# Fitting a helical minibinder to Mediator subunit 6

The starting design is a 93-residue minibinder that lays two helices against its target, Mediator of RNA polymerase II transcription subunit 6.

Target sequence: MAAVDIRDNLLGISWVDSSWIPILNSGSVLDYFSERSNPFYDRTCNNEVVKMQRLTLEHLNQMVGVEYILLHAQEPILFIIRKQQRQSPTQVIPLADYYIIAGVIYQAPDLGSVINSRVVSVLTFFKH

Starting binder: SSKKERKKAFALFSKNFKKYAKQERELMREFFELLEKLPEGGDDEELIKLFEEFMEILEEFIEKLKNADPSQWEEVMEEYLDKFEEIIEKFRQ

The predicted pose of the binder on its target:
Amino acid sequence: MAAVDIRDNLLGISWVDSSWIPILNSGSVLDYFSERSNPFYDRTCNNEVVKMQRLTLEHLNQMVGVEYILLHAQEPILFIIRKQQRQSPTQVIPLADYYIIAGVIYQAPDLGSVINSRVVSVLTFFKH
Amino acid sequence: SSKKERKKAFALFSKNFKKYAKQERELMREFFELLEKLPEGGDDEELIKLFEEFMEILEEFIEKLKNADPSQWEEVMEEYLDKFEEIIEKFRQ
């Protein structure tokens, strides 16, 4: 059923690899998130499958399973990555959101579906 | 060139990163604790307002950092952290 406990002891934990900070952008941030020492990254995710098969991230929508997408970017400082369970090309279940601020990765708390939706709207609508 | 400016910014940012990252991590922890508790008070609009105020200071921080000379990065970061702390205190009680 739930393969990953989003509310594990990761709330209040942050992670950073400062050597990446000067090279972070919309094209590199998912690679950064995939670093082996990042505790928020599920190494069994479909992003790893796509990487190993040298496919593009667009192939994720044809796979079932856990994936990470770049939800919002305001370069060079702010990125938001969503962990989600994909069921089909058009169906996903959000599992967690991660804020990356000046290279430091934080897991956002789960506030319930209605409140989470309103919060995401603020994050994505007002950030340009 | 902007490549030379990015190299200078990286050097300054790396020197001071540990200090400011520690402060930001603590403030983010407190911010998330508030987000979890505000719905228990029964007013979702206060939670949304907290998020809006945070995003405003973050947007200001991003814009100032983009436009700042590397010698100004410490001041910009300190202003951001001060404003973040003010938001936390405003919504804590």
């Amino acid at each position: 059923m739930a393969a990953v406990d989003i509310r594990d002891n990761l709330l209040g934990i942050s992670w950073v690899d400062s050597s990446w900070i000067p090279i972070l952008n919309s094209g590199s941030v998912l690679d950064y998130f995939s670093e082996r020492s990042n505790p928020f990254y599920d190494r069994t995710c479909n992003n790893e499958v796509v990487k190993m098969q040298r496919l593009t991230l667009e192939h994720l929508n044809q796979m079932v399973g856990v994936e990470y997408i770049l939800l919002h970017a305001q370069e060079p400082i702010l990125f938001i990555i969503r962990k989600q369970q994909r069921q089909s090309p058009t169906q996903v279940i959000p599992l967690a959101d991660y804020y990356i601020i000046a290279g430091v990765i934080y897991q956002a708390p789960d506030l319930g579906s209605v409140i989470n939706s309103r919060v995401v709207s603020v994050l994505t609508f007002f950030k340009h | 060139s902007s490549k030379k400016e990015r190299k200078k910014a990286f050097a300054l940012f790396s020197k001071n990163f540990k200090k400011y990252a520690k402060q930001e991590r603590e403030l983010m922890r407190e911010f998330f604790e508030l987000l979890e508790k505000l719905p228990e008070g029964g007013d979702d609009e206060e939670l949304i307002k907290l998020f809006e105020e945070f995003m405003e200071i973050l947007e200001e921080f991003i814009e100032k950092l983009k436009n700042a000379d590397p010698s100004q990065w410490e001041e910009v970061m300190e202003e951001y952290l001060d404003k973040f702390e003010e938001i936390i205190e405003k919504f804590r009680q």

Binder helix 1 runs from target I21 and P22, across I101 and Y106, to P109. Helix 2 returns along the target helix bearing I115, R118 and V119 and ends near Q74 and I77.

All structures and binding effects here come from computer prediction, not laboratory tests. Each step edits the best binder so far, called the incumbent, and is compared with it.

## Step 1

May I ask whether R25->D is bad news for binding? Yes, the prediction is worse. Binder R25 hydrogen-bonds to target S14 and lies against Y106. Aspartate is shorter and oppositely charged, so it probably cannot do the same, and the variant has no reliable placement. The starting design stays.

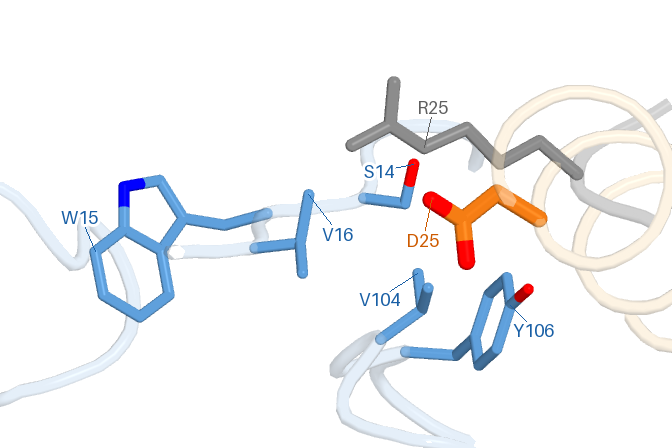
R25->D overlaid on the incumbent's pose near target S14 and Y106, with the old side chain gray, the new one orange and target residues blue. Dashes in these pictures mark polar contacts in a single prediction; a bond that most other predictions lack is treated as absent in the text.

## Step 2

Would a variant with F17->Y, E24->L and I48->F be a stronger or a weaker candidate? Weaker, by prediction. Binder F17 nestles among target V16, S18, I21 and V104, E24 meets I101 and Y106, and I48 touches R118. An added hydroxyl, a lost polar group or extra bulk could each interfere, but the uncertain pose singles out none.

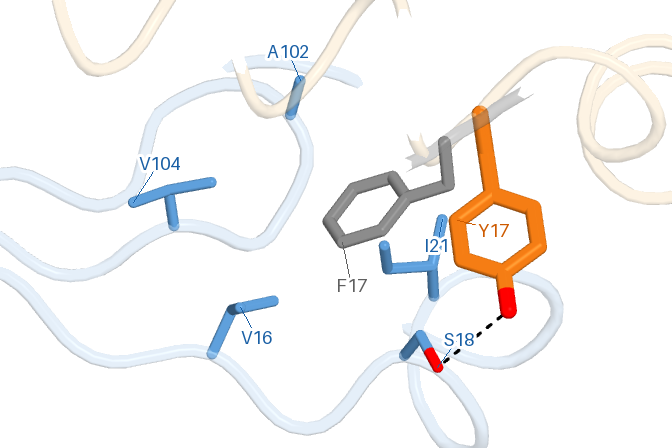
F17->Y beside target V16, S18, I21 and V104.

## Step 3

Do F51->I, L65->W and K66->Y together reduce affinity? Yes, predicted affinity falls. Binder F51 rests on target Y99 and V119, L65 meets I77, and K66 grazes E75 and P76. Losing one ring or making room for the new ones may be costly, though no dependable pose emerges to show which.

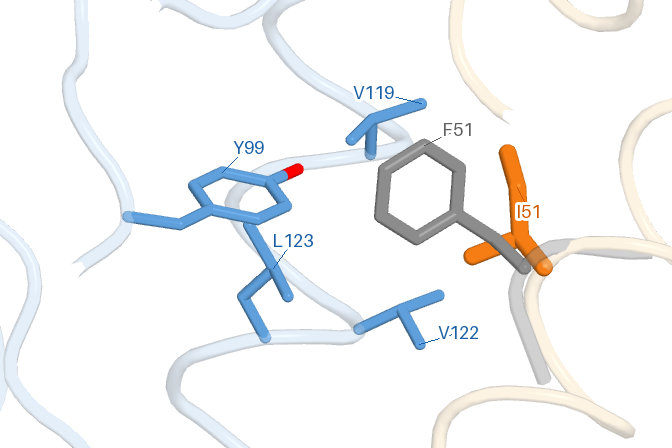
F51->I overlaid on the incumbent's pose near target Y99 and V119.

## Step 4

Is combining F13->L, P39->Y and L47->Y bad news? Yes, modelled binding weakens. Binder F13 touches target I21, L47 sits against L111 and I115, and P39 has no lasting contact. Tyrosine may be too bulky for that aliphatic patch, but the placement is unresolved and the edits cannot be separated.

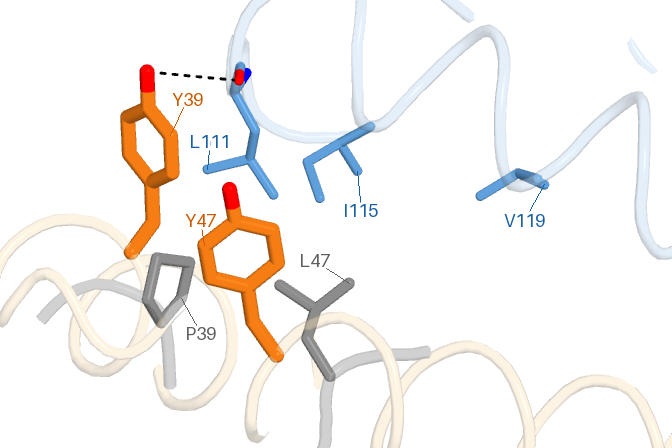
P39->Y and L47->Y near target L111, I115 and V119.

## Step 5

Would E59->K make a stronger or a weaker candidate? A weaker one, the prediction suggests. Binder E59 only brushes target Q74 and F126, yet reversing its charge leaves the docking uncertain. Such light contacts do not explain the loss.

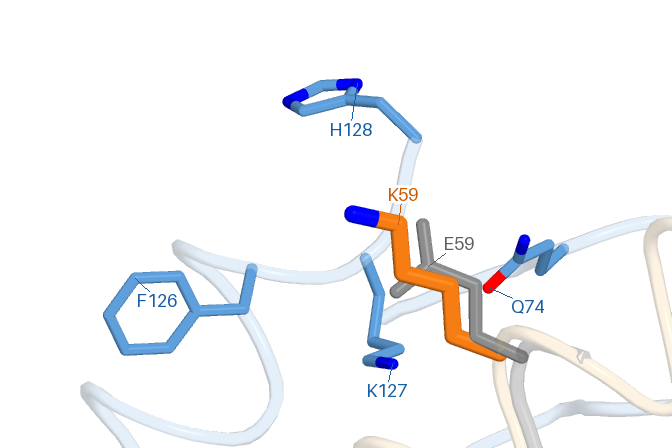
E59->K overlaid on the incumbent's pose near target Q74, F126, K127 and H128.

## Step 6

Does M28->E reduce affinity? Yes, it is expected to. Binder M28 lays a flexible, nonpolar chain against target I101 and Y106. Glutamate would probably have to shed water there without a compensating charge, and the variant finds no convincing position.

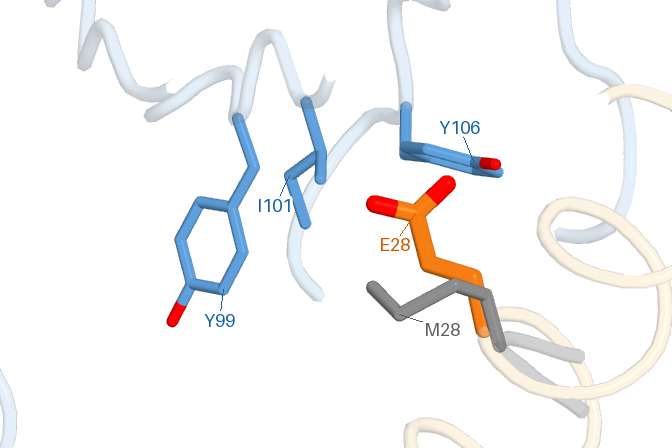
M28->E overlaid on the incumbent's pose near target Y99, I101 and Y106.

## Step 7

Are E36->A, I48->V and E56->L bad news for binding? Yes, the computed result is worse. Binder E36 touches target P109 and I48 touches R118, while E56 has no regular partner. Shortening the first two may thin the interface, but with no trustworthy pose the cause remains open.

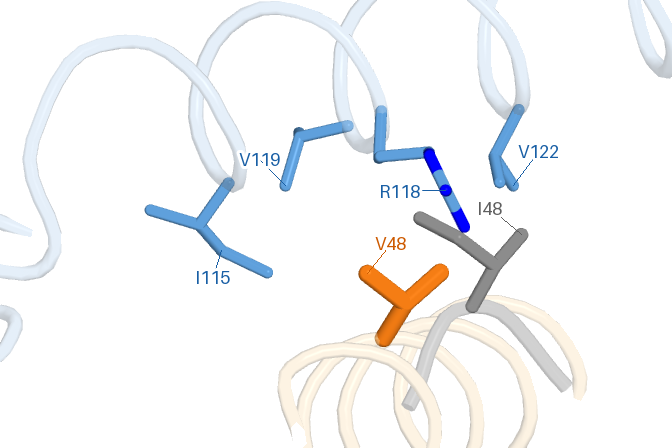
I48->V near target I115, R118, V119 and V122.

## Step 8

Would the L65->A variant be stronger or weaker? Much stronger, by prediction. Binder L65 leans on target I77, and alanine keeps that contact with just a methyl group. The binder shifts, bringing its R29 against target G12. The smaller side chain plausibly lets the helices settle better. This variant becomes the incumbent.

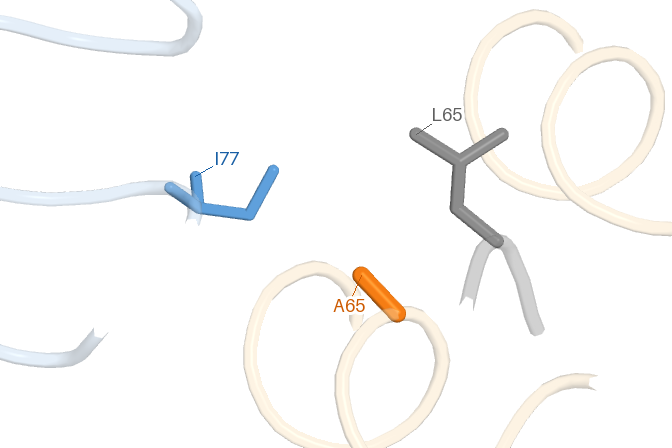
L65->A beside target I77.

## Step 9

Does I62->D reduce affinity? Yes, predicted affinity drops sharply. Binder I62 fits against target Q74, I77 and L78. Aspartate brings a negative charge to this partly hydrophobic spot, which may be why no credible pose remains.

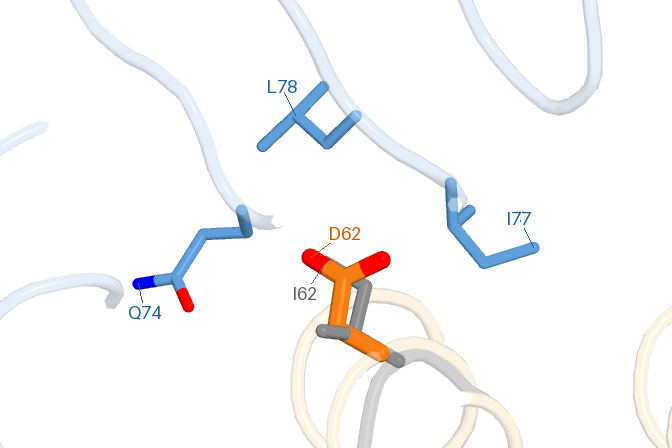
I62->D overlaid on the incumbent's pose near target Q74, I77 and L78.

## Step 10

Is the trio L47->F, E59->K and I62->S bad news? Yes, very bad in the prediction. In the incumbent, binder L47 meets target L111 and I115, E59 now lies against L123 and F126, and I62 meets Q74, I77 and L78. The variant cannot be placed reliably. E59->K was unfavorable alone and is a suspect, but nothing isolates it here.

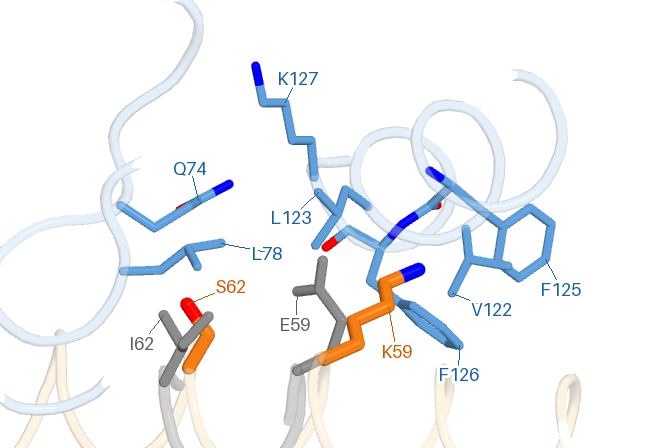
I62->S and E59->K overlaid on the incumbent's pose near target Q74, L78, L123 and F126.

## Step 11

Would R25->D make the present incumbent stronger or weaker? Far weaker, as modelled. Binder R25 now hydrogen-bonds to both the side chain and backbone of target S14, and touches V104. Aspartate presumably lacks the reach and donor groups to substitute, and the docking again becomes uncertain.

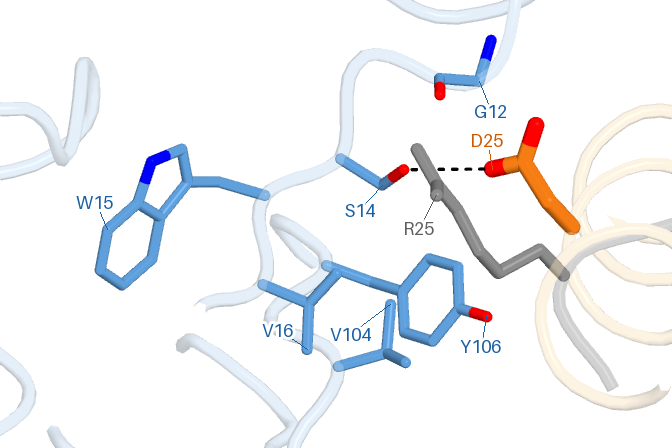
R25->D near target S14, V104 and Y106.

## Step 12

Do E24->Q, I62->S and W73->Y reduce affinity? No, predicted affinity rises greatly, and all three are carried into the new incumbent.

Binder Q24 keeps glutamate's hydrogen bond to target Y106 and adds one to the backbone of I101, as an amide can both donate and accept. Binder S62 gives up target L78 but hydrogen-bonds to the backbone of Q74. Binder position 73, on helix 3, has no steady target contact before or after.

As the pose shifts, binder M28, F32 and E36 gain contacts with target I101, A108 and P109 respectively, while R25 lets go of S14 and V104. The new backbone bonds plausibly help, though no single edit can take the credit.

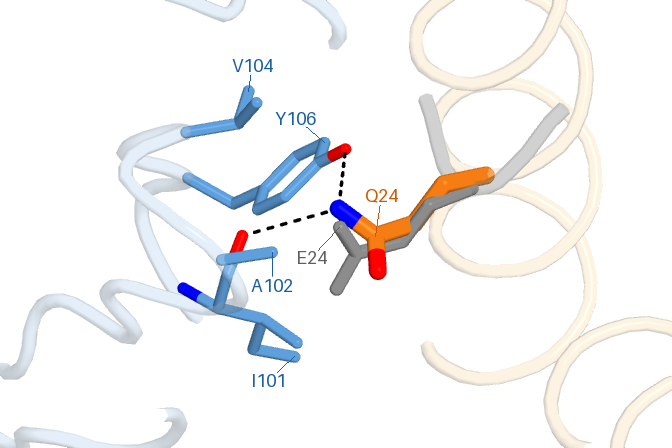
E24->Q beside target I101, A102, V104 and Y106.

## Step 13

May I ask whether P39->N, F51->R and F84->L are bad news? Yes, predicted binding is much worse. Binder F51 now covers target Y99, V119, V122 and L123. Arginine hydrogen-bonds to Y99 and touches L111 and V119, but leaves V122 and L123. Binder position 39 trades target I115 for L111, position 84 stays off the interface, and F17 loses target V16, S18 and I21. Lost hydrophobic packing may outweigh the new bond.

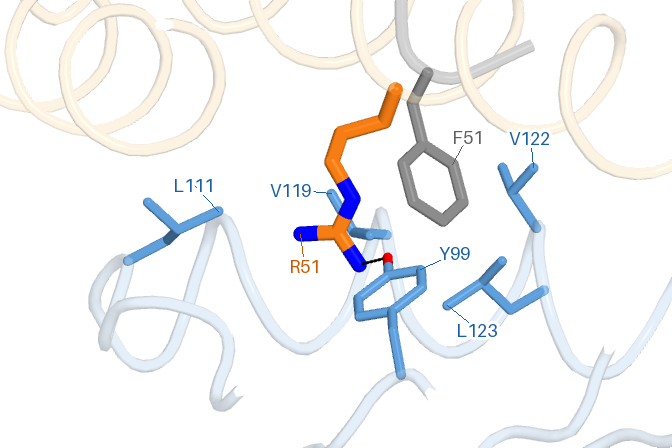
F51->R among target Y99, L111, V119, V122 and L123.

## Step 14

Would F51->R alone be stronger or weaker? Far weaker, the prediction says. Where phenylalanine fills the target's hydrophobic patch, arginine holds no steady contact. The binder shifts, its L35 leaving target L111 and its P39 and D44 leaving I115. This edit is enough for a large loss, probably because the patch is a poor home for a charge.

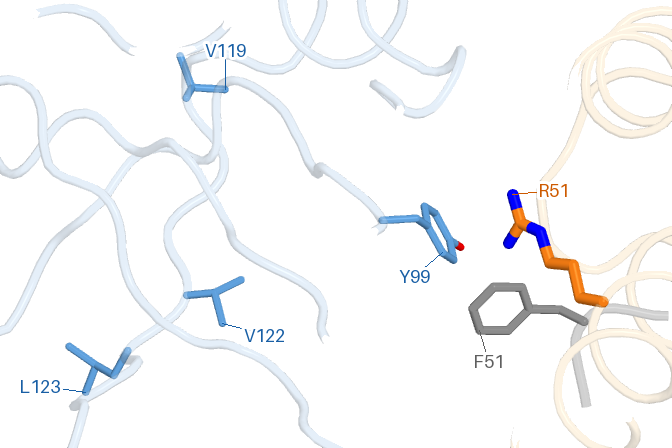
F51->R near target Y99, V119, V122 and L123.

## Step 15

Does M55->F reduce affinity? Yes, computed affinity falls steeply. Binder M55 threads among target H72, L78, L123 and F126. Phenylalanine keeps L78 and L123 but exchanges the others for I80, V119 and V122, while binder F51 loses target V122 and L123. The rigid ring seems to compete with its neighbor for the same surface.

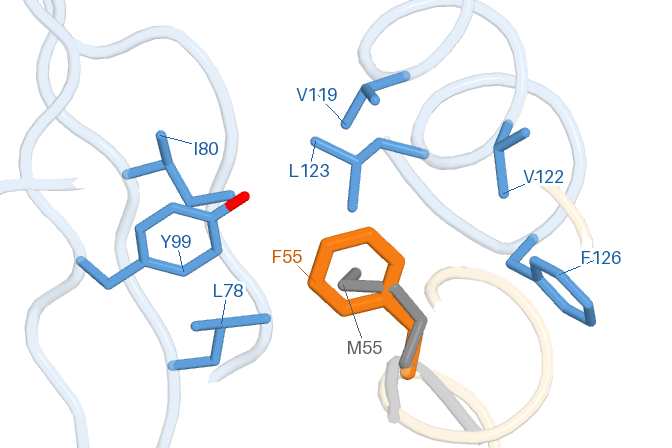
M55->F among target L78, I80, V119, V122 and L123.

## Step 16

Is F51->D bad news? Yes, modelled binding suffers badly. Aspartate keeps none of the ring's contacts with target Y99, V119, V122 and L123. Binder D44 also leaves target I115, and E45 loses its salt bridge to R118. With both charges faring poorly, the site appears to need nonpolar bulk.

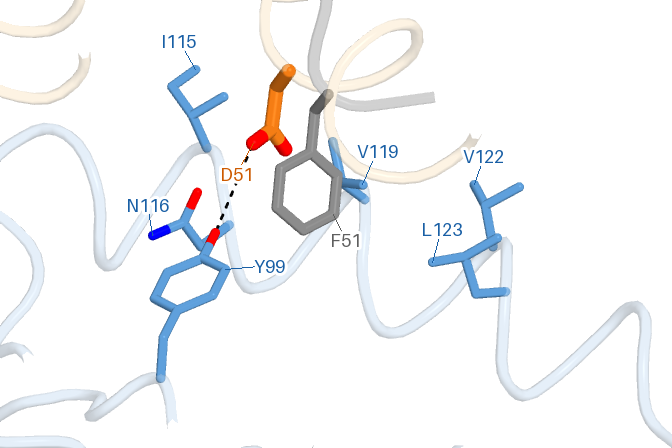
F51->D near target Y99, V119, V122 and L123.

## Step 17

Would F61->H be a stronger or a weaker candidate? Much weaker, by prediction. Binder F61 presses against target I77 and A102. Histidine's smaller, more polar ring probably suits these nonpolar side chains less well, and no dependable pose is found.

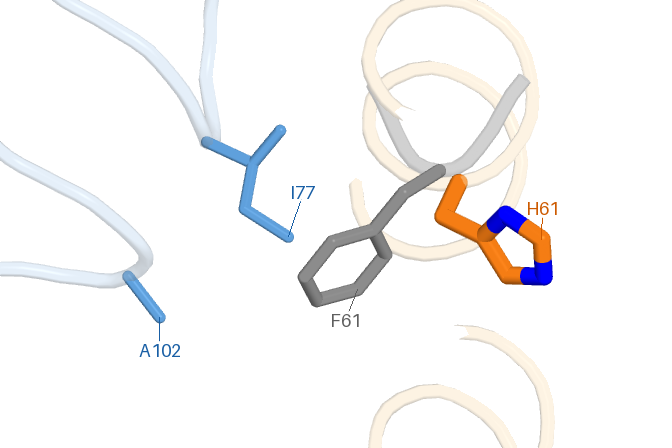
F61->H beside target I77 and A102.

## Step 18

Do Q24->M, E36->K and F51->I reduce affinity? Yes, a large drop is predicted. Binder M24 still touches target I101 but loses glutamine's hydrogen bonds to I101 and Y106. Binder K36 retains target P109, while I51 merely grazes V119, and the pose shifts. The changes at 24 and 51 are both plausible causes.

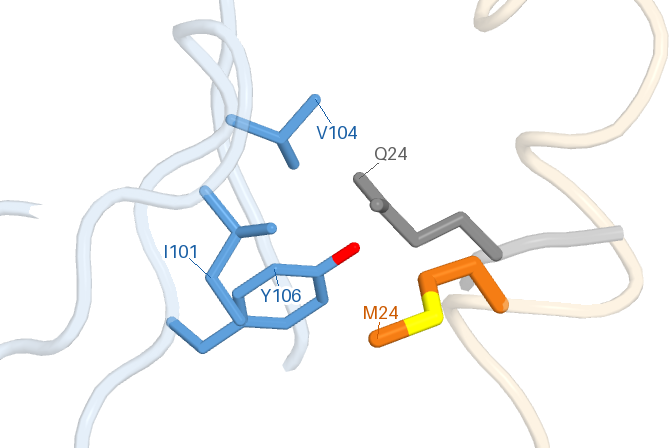
Q24->M beside target I101, V104 and Y106.

## Step 19

Are L35->N, E56->N and L58->F bad news? Yes, expected binding is far worse. Each keeps its target partners: L111 for position 35, F126 for 56, and L78 and I101 for 58. Elsewhere, binder F32, E36 and F51 lose target Q107, P109 and L123 respectively. Added polarity or crowding may disturb the fit, but the contacts do not settle it.

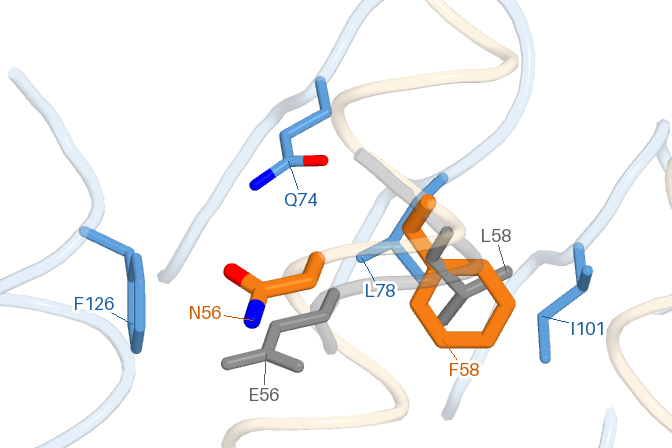
L58->F and E56->N near target Q74, L78, I101 and F126.

## What the target wants

The best design overall comes from step 12 and carries E24->Q, I62->S, L65->A and W73->Y. Its interface is confidently modelled, and its predicted binding far exceeds the starting design's.

Final binder: SSKKERKKAFALFSKNFKKYAKQQRELMREFFELLEKLPEGGDDEELIKLFEEFMEILEEFSEKAKNADPSQYEEVMEEYLDKFEEIIEKFRQ

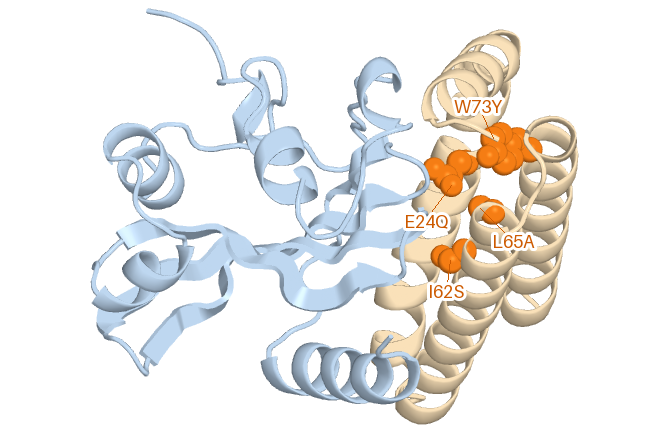
The final complex, with the target pale blue, the binder pale orange and side chains that differ from the start as orange spheres.

The predictions favor a hydrophobic center with well-fitted shapes: binder F51 over target Y99, V119, V122 and L123, flexible M55 beside it, M28 on I101 and Y106, and F61 on I77 and A102. Binder F17 and F32 extend the packing along helix 1, though neither is tested alone.

Near target I77, they favor a small residue at binder position 65. Neutral hydrogen-bonding residues at 24 and 62, reaching the backbone of target I101 and Q74, are favored as part of a combination. Binder R25 and E59 appear worth keeping.

They disfavor either charge at binder position 51, acids at 25, 28 and 62, lysine at 59, phenylalanine at 55 and histidine at 61.